Client: The target is a sigma-70 family RNA polymerase sigma factor from Micrococcales.

Target sequence: MVHRVTAAEDRLQRLATDLAPQLLNYLVRRVDPVEDAADLLSETLLVMCRRTRALPSDDHEARLWAFGVARRVLATHRRGAARRAALVDRLRDDLQNAVDEPATGQEAMLLEAVGALDPLDQEIIRLIHWDGFSQVEVARILHRRPGTIRSRYARARETLKAQLHDRPKKTPAGR

Starting minibinder: MKSDEILKELIKKIIKLAIEFMKSDDEADQEEKARQIRYGTKEFVKFFHQATKDPRKKQFEKFFNWVEDDDDDEDE

Predicted complex (target, then binder):
């Protein structure tokens, strides 16, 4: 008898293939060095294959489920590998790495303001602006109410804007 | 140019190996599959990193504009 890939396994393969870049991006922004992210991606994919029976039938739910797996794999890695100091995922560090040249005036102020945000607010910003999730999806990923995410996101933006703006400037891409 | 397709092909191979790993009842076969999965994932990351190192400045500019945008997306 020839063994066949089941429909669930075929679906898992398609899902993982579509999501692997996003899963990797999620992991690389939260660990250093890159080699740790590769190991975490491998583990994430293996856990997904091991738990194929838990894969939700709805594709949107399956995507959120896959990121839930990645979050758990990351949390376990942090507890086991780097206990001397809590690893802190900082949006400030990510923004610094995204800019090749020295930060200037308003850019430097933005980076500082981001670093001062509550860690939850930093993660909300990362999930939306770098990982591409909607606010509703972020609420699901973080196990928070959508209203809480919306509130925090809005206030974080106001905080950042207030620290950057020197008042009523229309900014037509000034430099 | 075909970097998205190359990345997809690498991941397809990794997932196929992972499924075969879960189905295997031979320890030596499992160890070989695990080795191939780890190797393939490191290759995926290396290629992904090369293919995607370009857009970080653009992501910062979009984020900066979102912070400064006078059109208020934060309607309550």
């Amino acid at each position: 008898m020839v063994h066949r890939v089941t429909a669930a396994e075929d679906r898992l393969q398609r899902l993982a293939t579509d999501l692997a870049p996003q899963l990797l991006n999620y992991l690389v922004r939260r660990v250093d060095p890159v080699e740790d992210a590769a190991d975490l991606l491998s583990e994430t994919l293996l856990v997904m294959c091991r738990r194929t029976r838990a894969l939700p039938s709805d594709d949107h739910e399956a995507r959120l489920w896959a990121f839930g797996v990645a979050r758990r794999v990351l949390a376990t890695h942090r507890r086991g590998a780097a206990r001397r100091a809590a690893l802190v995922d900082r949006l400030r560090d990510d923004l610094q790495n995204a800019v090749d040249e020295p930060a200037t005036g308003q850019e430097a102020m933005l980076l500082e303001a981001v670093g001062a945000l509550d860690p939850l607010d930093q993660e909300i910003i990362r999930l939306i602006h770098w990982d591409g999730f909607s606010q509703v999806e972020v609420a699901r990923i973080l196990h928070r109410r959508p209203g809480t995410i919306r509130s925090r996101y809005a206030r974080a933006r106001e905080t950042l804007k207030a620290q950057l703006h020197d008042r009523p400037k229309k900014t037509p891409a000034g430099r | 140019m075909k970097s998205d397709e190359i990345l997809k092909e690498l991941i397809k191979k990794i997932i196929k190996l992972a499924i075969e790993f879960m189905k295997s009842d031979d320890e030596a076969d499992q160890e070989e599959k695990a080795r191939q999965i780890r190797y393939g994932t490191k290759e995926f990351v290396k290629f992904f990193h090369q293919a995607t190192k370009d857009p970080r400045k653009k992501q910062f500019e979009k984020f900066f504009n979102w912070v400064e945008d006078d059109d208020d997306d934060e309607d309550e």

Consultant: Every structure and outcome here reflects a computational prediction of the interface, not a laboratory measurement.

Client: Would p.Arg56Asp, p.Phe63Asp and p.Phe64Glu in the binder be expected to raise or lower binding?

Consultant: Lower it sharply, most likely, so the starting design remains our reference, the best so far. Originally, Arg56 touches target Ala98, while the phenylalanines cover a largely hydrophobic surface including target Leu110, Val114, Ile125 and Leu164. The variant cannot be placed reliably, but burying carboxylates there is plausibly costly.

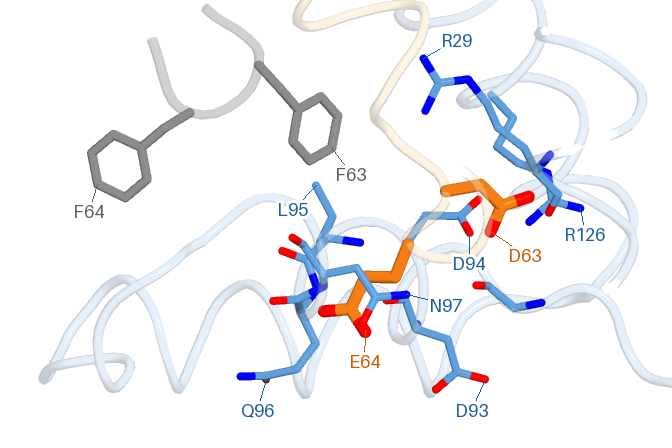
Changes p.Phe63Asp and p.Phe64Glu are laid onto the earlier pose, with old side chains gray, new ones orange and target residues, including Arg29, Leu95 and Arg126, blue. Here and below, any dashes link polar atoms that lie close in one sampled model; the discussion ignores those that don't recur across predictions.

Client: Is the variant with p.Phe48Gln and p.Glu68Leu predicted to be a poorer binder than the reference?

Consultant: No, a roughly equivalent one in the prediction, and the reference stays. Gln48 keeps the ring's contacts with target Pro21 and Leu24 but loses Asn25. Position 68 trades target His165 for Leu164. Neither original side chain appears essential.

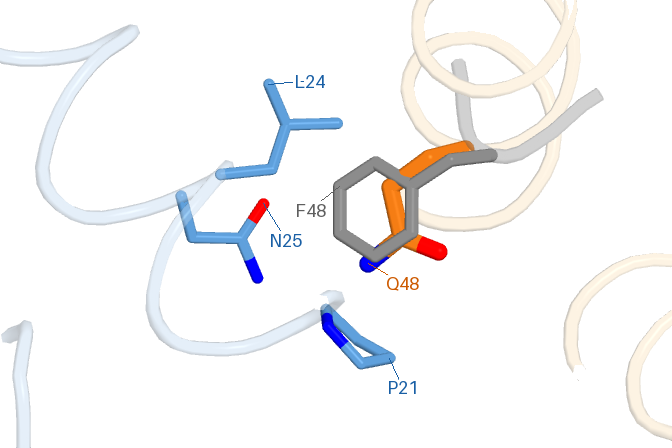
Change p.Phe48Gln is shown with target Pro21, Leu24 and Asn25.

Client: What's the predicted effect of p.Lys8Tyr and p.Trp66Leu on binding?

Consultant: Negative. In the reference, Lys8 rests on target Thr17, and Trp66 lies against target His129, Tyr153 and Arg157, hydrogen bonding to the tyrosine. Leucine lacks both the broad ring and its donor, which may matter, although the variant has no dependable arrangement to inspect.

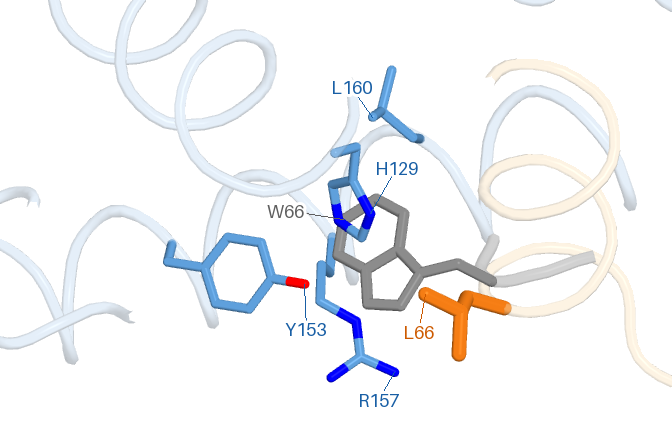
Change p.Trp66Leu is shown with target His129, Tyr153 and Arg157.

Client: Do p.Ile15Pro, p.Phe60Leu and p.Asp71Glu strengthen predicted binding?

Consultant: No, predicted binding weakens, and the new contacts are uncertain. In the reference, Ile15 meets target Gln13, Ala16 and Leu45, Phe60 meets target Leu95, Val99, Glu107 and Leu110, and Asp71 has no steady partner. Proline may disrupt the binder's first helix, but its effect isn't isolated.

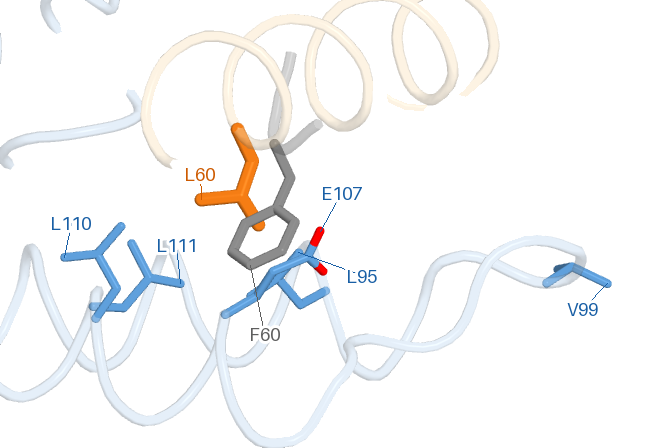
Change p.Phe60Leu appears with target Leu95, Val99, Glu107 and Leu110.

Client: Would p.Ile15Arg and p.Phe64Ile be expected to raise or lower binding?

Consultant: Neither; expected binding is about unchanged, so they aren't kept. Arg15 hydrogen bonds to target Gln13 but leaves Ala16 and Leu45, while binder Lys12 loses its backbone bond to that glutamine. Ile64 still covers target Leu110. Gains and losses may cancel.

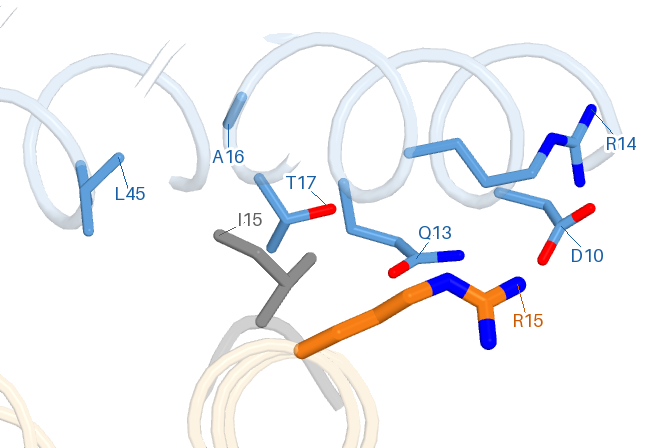
Change p.Ile15Arg appears with target Gln13, Ala16, Thr17 and Leu45.

Client: Is the variant with p.Ile11Met and p.Phe64His modelled as a poorer binder?

Consultant: No, it is modelled as about equivalent, and the reference stands. Met11 keeps target Thr17 and Ala20 and also reaches Leu45. His64 loses target Leu164, retains Leu110 and hydrogen bonds to Gln106, suggesting that position 64 accepts some polarity.

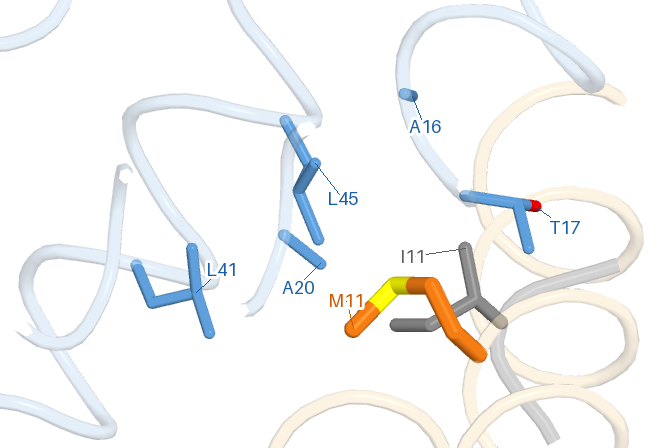
Change p.Ile11Met is drawn with target Thr17, Ala20 and Leu45.

Client: What's the computed effect of p.Phe48Val, p.Phe60His and p.Phe63Leu?

Consultant: Negative. Three rings on the binder's second helix are replaced together: Phe48 against target Pro21 and Leu24, Phe60 against target Leu95 and Leu110, and Phe63 against target Val114, Ile125 and Trp130. Reduced hydrophobic coverage is a reasonable guess, since the variant's placement is unresolved.

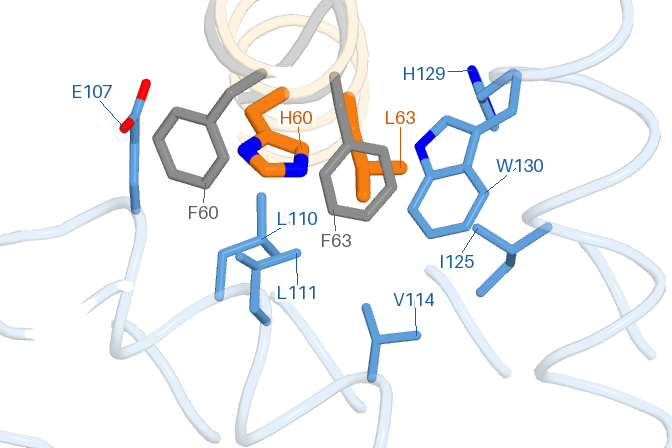
Changes p.Phe63Leu and p.Phe60His are drawn with target Glu107, Leu110, Ile125 and Trp130.

Client: Do p.His49Leu and p.Phe60Leu strengthen modelled binding?

Consultant: Yes, modelled binding strengthens, and this variant becomes the reference. His49 has no steady partner, whereas Leu49 grazes target Val28 and Val34. Leu60 keeps target Glu107 and exchanges the ring's other contacts for Leu111. Leucine plausibly suits both nonpolar patches, though these modest contacts don't fully explain the gain. The earlier setback involving p.Phe60Leu may therefore reflect its companions.

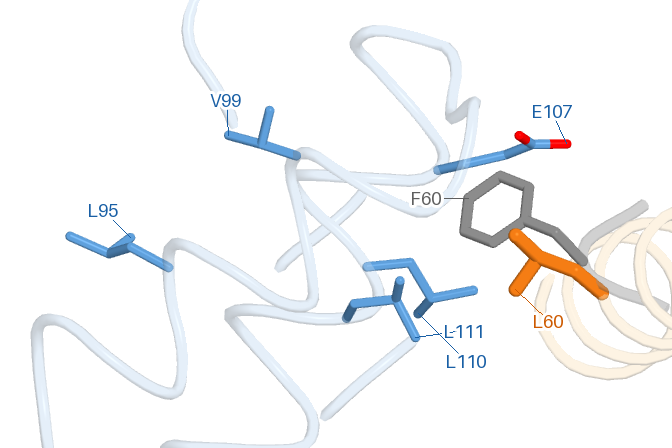
Change p.Phe60Leu is shown with target Leu95, Glu107, Leu110 and Leu111.

Client: Relative to that reference, would p.Gln59Phe and p.Phe63Met be expected to raise or lower binding?

Consultant: Lower it, the prediction says. Phe59 lies against target His129 and Trp130 but cannot make glutamine's hydrogen bonds to their backbones or to target Arg29. Met63 loses the ring's contacts with target Val114 and Trp130. Either loss could be responsible.

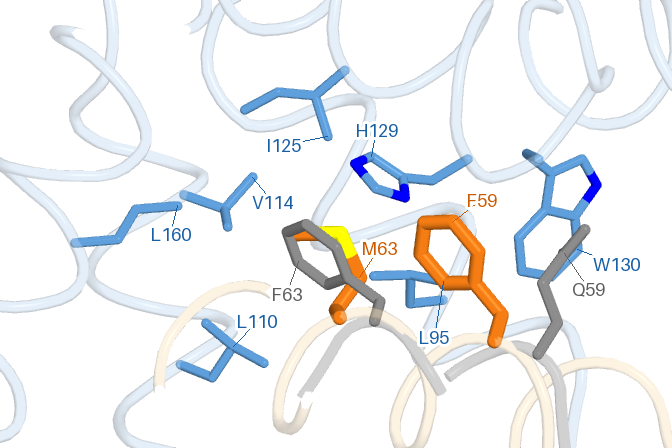
Changes p.Phe63Met and p.Gln59Phe are shown with target Val114, His129 and Trp130.

Client: Is the variant with p.Ile11Met, p.Arg38Tyr and p.Lys42Leu predicted to be a poorer binder?

Consultant: No, a better one by prediction, and all three changes enter the reference. Met11 again adds target Leu45. Tyr38 rests against target Asp39, giving up arginine's salt bridge. Where Lys42 only brushes the surface, Leu42 meets target Glu35, Ala38, Leu87 and Leu91. Binder Lys46 also gains a salt bridge to target Asp94. Broader nonpolar packing may help, but no single change can take the credit.

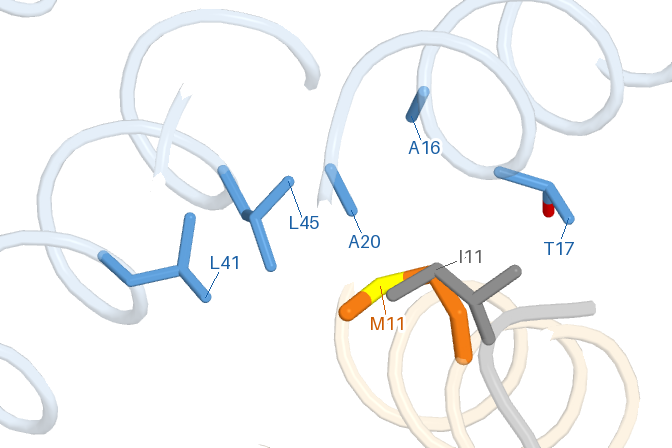
Change p.Ile11Met appears with target Thr17, Ala20, Leu41 and Leu45.

Client: What's the expected effect of p.Ile19Arg and p.Phe21Leu?

Consultant: Negative. Arg19 stays against target Glu9 and adds a hydrogen bond to Gln13, but binder Lys23 loses its salt bridge to the former and binder Lys12 its backbone bond to the latter. Leu21 scarcely reaches target Leu46, which phenylalanine covers. The new bond apparently doesn't repay those losses.

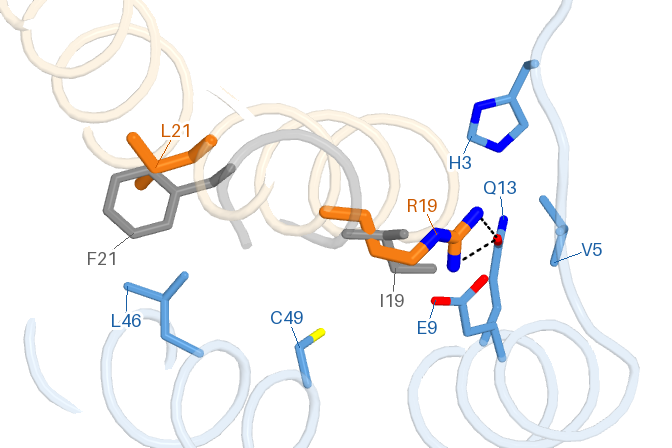
Changes p.Ile19Arg and p.Phe21Leu appear with target Glu9, Gln13 and Leu46.

Client: Do p.Val67Phe and p.Asp73Leu strengthen computed binding?

Consultant: No, computed binding gets weaker. Phe67 keeps target Leu160 and Lys161 but swaps Leu110 for Leu164. Position 73, previously a free part of the tail, now touches target Arg157. Elsewhere, binder Lys46 loses its salt bridge and Gln59 its bond to target His129, so added bulk may shift the helix.

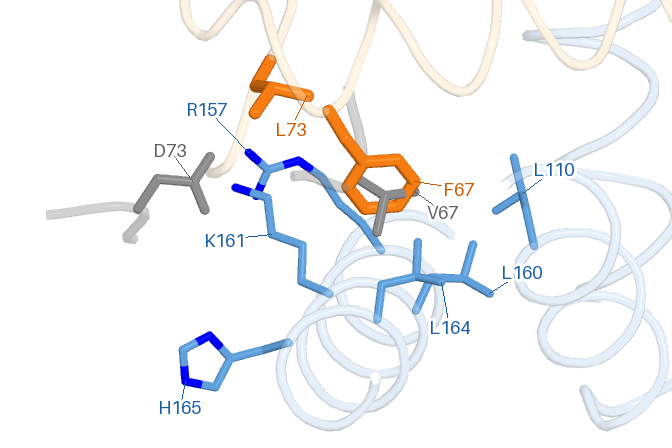
Changes p.Val67Phe and p.Asp73Leu are drawn with target Arg157, Leu160, Lys161 and Leu164.

Client: Would p.Val67Glu and p.Glu68Asp be expected to raise or lower binding?

Consultant: They are expected to lower it greatly. Val67's packing against target Leu110, Leu160 and Lys161 disappears, as does Glu68's hydrogen bond to target His165, and neither replacement finds a lasting partner. A charge probably suits that leucine patch poorly, and aspartate may be too short to reach the histidine.

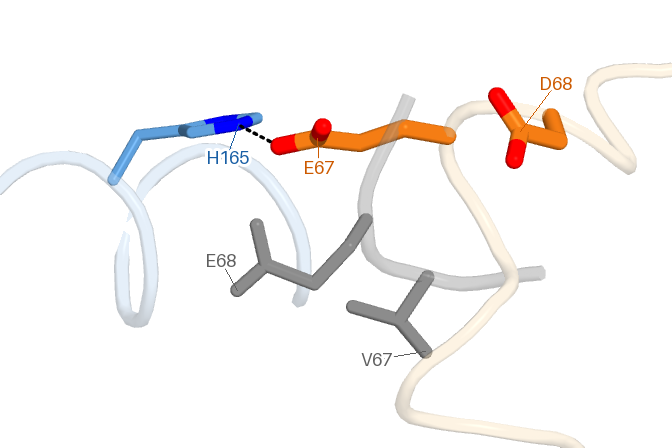
Changes p.Val67Glu and p.Glu68Asp are drawn with target His165, the old binder laid onto the new pose.

Client: Is the variant with p.Phe44Lys, p.Leu49Ile and p.Asp69Pro modelled as a poorer binder?

Consultant: Yes, it is modelled as far poorer, with no trustworthy placement. In the reference, Phe44 sits among target Ala20, Pro21, Leu24 and Leu41, Leu49 meets target Val28 and Ala98, and Asp69 skims target Arg157 and Lys161. Lysine in a nonpolar pocket is a natural suspect, though the other changes could contribute.

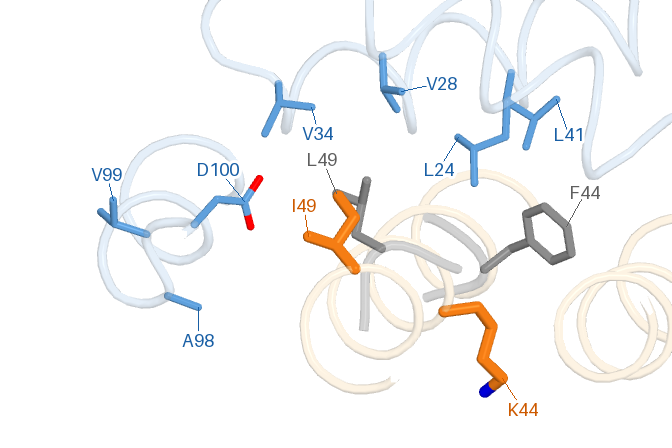
Changes p.Leu49Ile and p.Phe44Lys are shown with target Leu24, Val28, Leu41 and Ala98.

Client: What's the predicted effect of p.Lys46Arg and p.Leu60Met?

Consultant: Neutral, so the reference stays. Arg46 gives up lysine's salt bridge to target Asp94 and makes only glancing contact. Met60 keeps target Glu107 and Leu111 and adds Trp130. Either the effects offset each other or both are small.

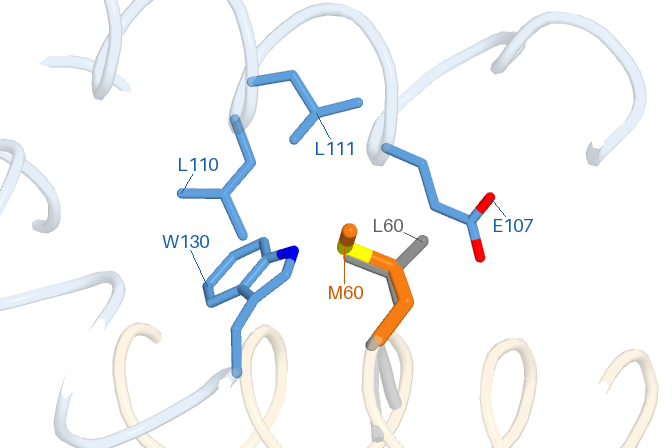
Change p.Leu60Met is shown with target Glu107, Leu111 and Trp130.

Client: Do p.Lys8Ala and p.Phe63Met strengthen predicted binding?

Consultant: No, predicted binding gets much weaker. Ala8 hardly reaches target Thr17, lysine's partner, and Met63 loses target Val114, Trp130 and Leu160. Every variant so far that replaces Phe63 fares worse, suggesting this pocket prefers a broad, rigid ring, although each also carries other changes.

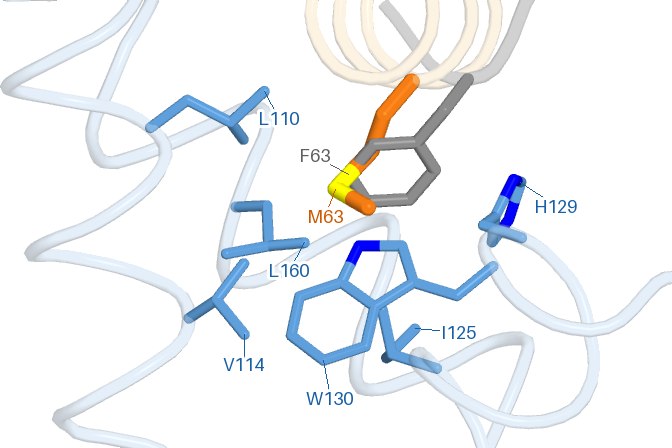
Change p.Phe63Met appears with target Val114, Ile125, Trp130 and Leu160.

Client: Would p.Thr41Phe and p.Lys57His be expected to raise or lower binding?

Consultant: Lower it a great deal, by prediction. Thr41 fits against target Ala38 and Leu41 and hydrogen bonds to Ser42. Phe41 adds target Leu45 but forfeits that bond, while binder Phe21 and Met22 lose target Leu46. The ring may wedge the surfaces apart. Position 57, previously unengaged, only grazes target Glu101 and Glu107.

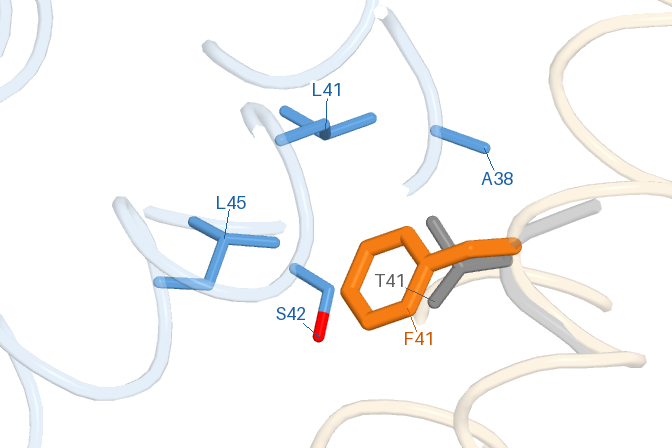
Change p.Thr41Phe appears with target Ala38, Leu41, Ser42 and Leu45.

Client: Is the variant with p.Lys46Ile and p.Phe48Gln predicted to be a poorer binder?

Consultant: No, it is predicted to bind better and becomes the reference. Ile46 replaces the salt bridge to target Asp94 with packing against Leu91 and Leu95. Gln48 again keeps target Pro21 and Leu24 while losing Asn25, and binder Tyr39 gains target Leu87. Covering those leucines may explain the gain, especially as the earlier Gln48 variant comes out level, but neither change is tested alone.

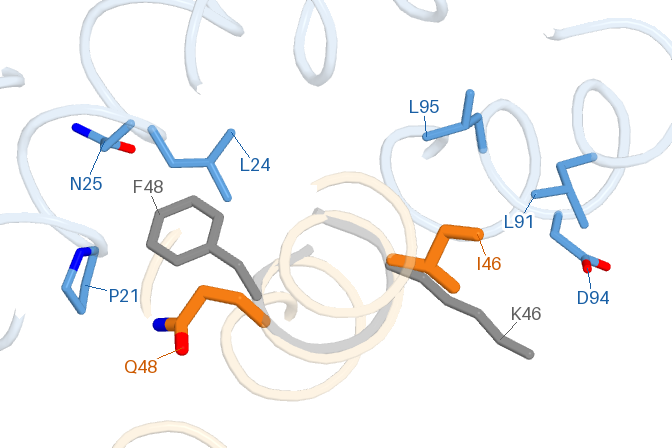
Changes p.Lys46Ile and p.Phe48Gln are drawn with target Pro21, Leu24, Leu91, Asp94 and Leu95.

Client: Which design is best overall?

Consultant: That one, which is predicted to bind far better than the start, with a confidently modelled interface. It carries p.Ile11Met, p.Arg38Tyr, p.Lys42Leu, p.Lys46Ile, p.Phe48Gln, p.His49Leu and p.Phe60Leu.

Final sequence: MKSDEILKELMKKIIKLAIEFMKSDDEADQEEKARQIYYGTLEFVIFQLQATKDPRKKQLEKFFNWVEDDDDDEDE

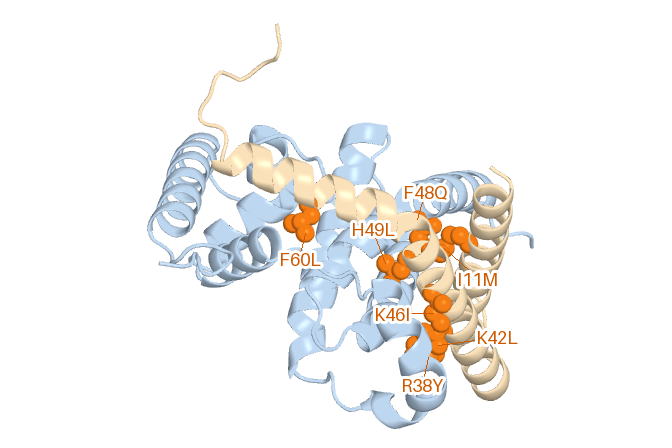
The whole final complex shows the target in pale blue and the binder in pale orange, with side chains that differ from the start as orange spheres.

Client: What does this target want from a binder?

Consultant: The predictions favor a long, mostly nonpolar face on the binder's second helix. Its apparent anchors are aromatic Phe44, Phe63 and Trp66, with compact Val67 beside them. The improved variants extend that face with aliphatic side chains at binder positions 42, 46 and 49, facing target Ala38, Leu91 and Val28 respectively. On the first helix, Met11, Ile15, Phe21 and Met22 cover the region around target Leu45 and Leu46.

They also favor keeping small Thr41 where space seems tight, and Gln59 for its hydrogen bonds. Binder positions 48, 60 and 64 look more tolerant, accepting glutamine at 48, leucine or methionine at 60, and isoleucine or histidine at 64.

Because the changes come in groups, each preference is an inference. Within that limit, the predictions favor avoiding charges at binder positions 44, 63, 64 and 67, nonaromatic replacements at 63 and 66, bulky rings at 41, 59 and 67, and proline within the first helix.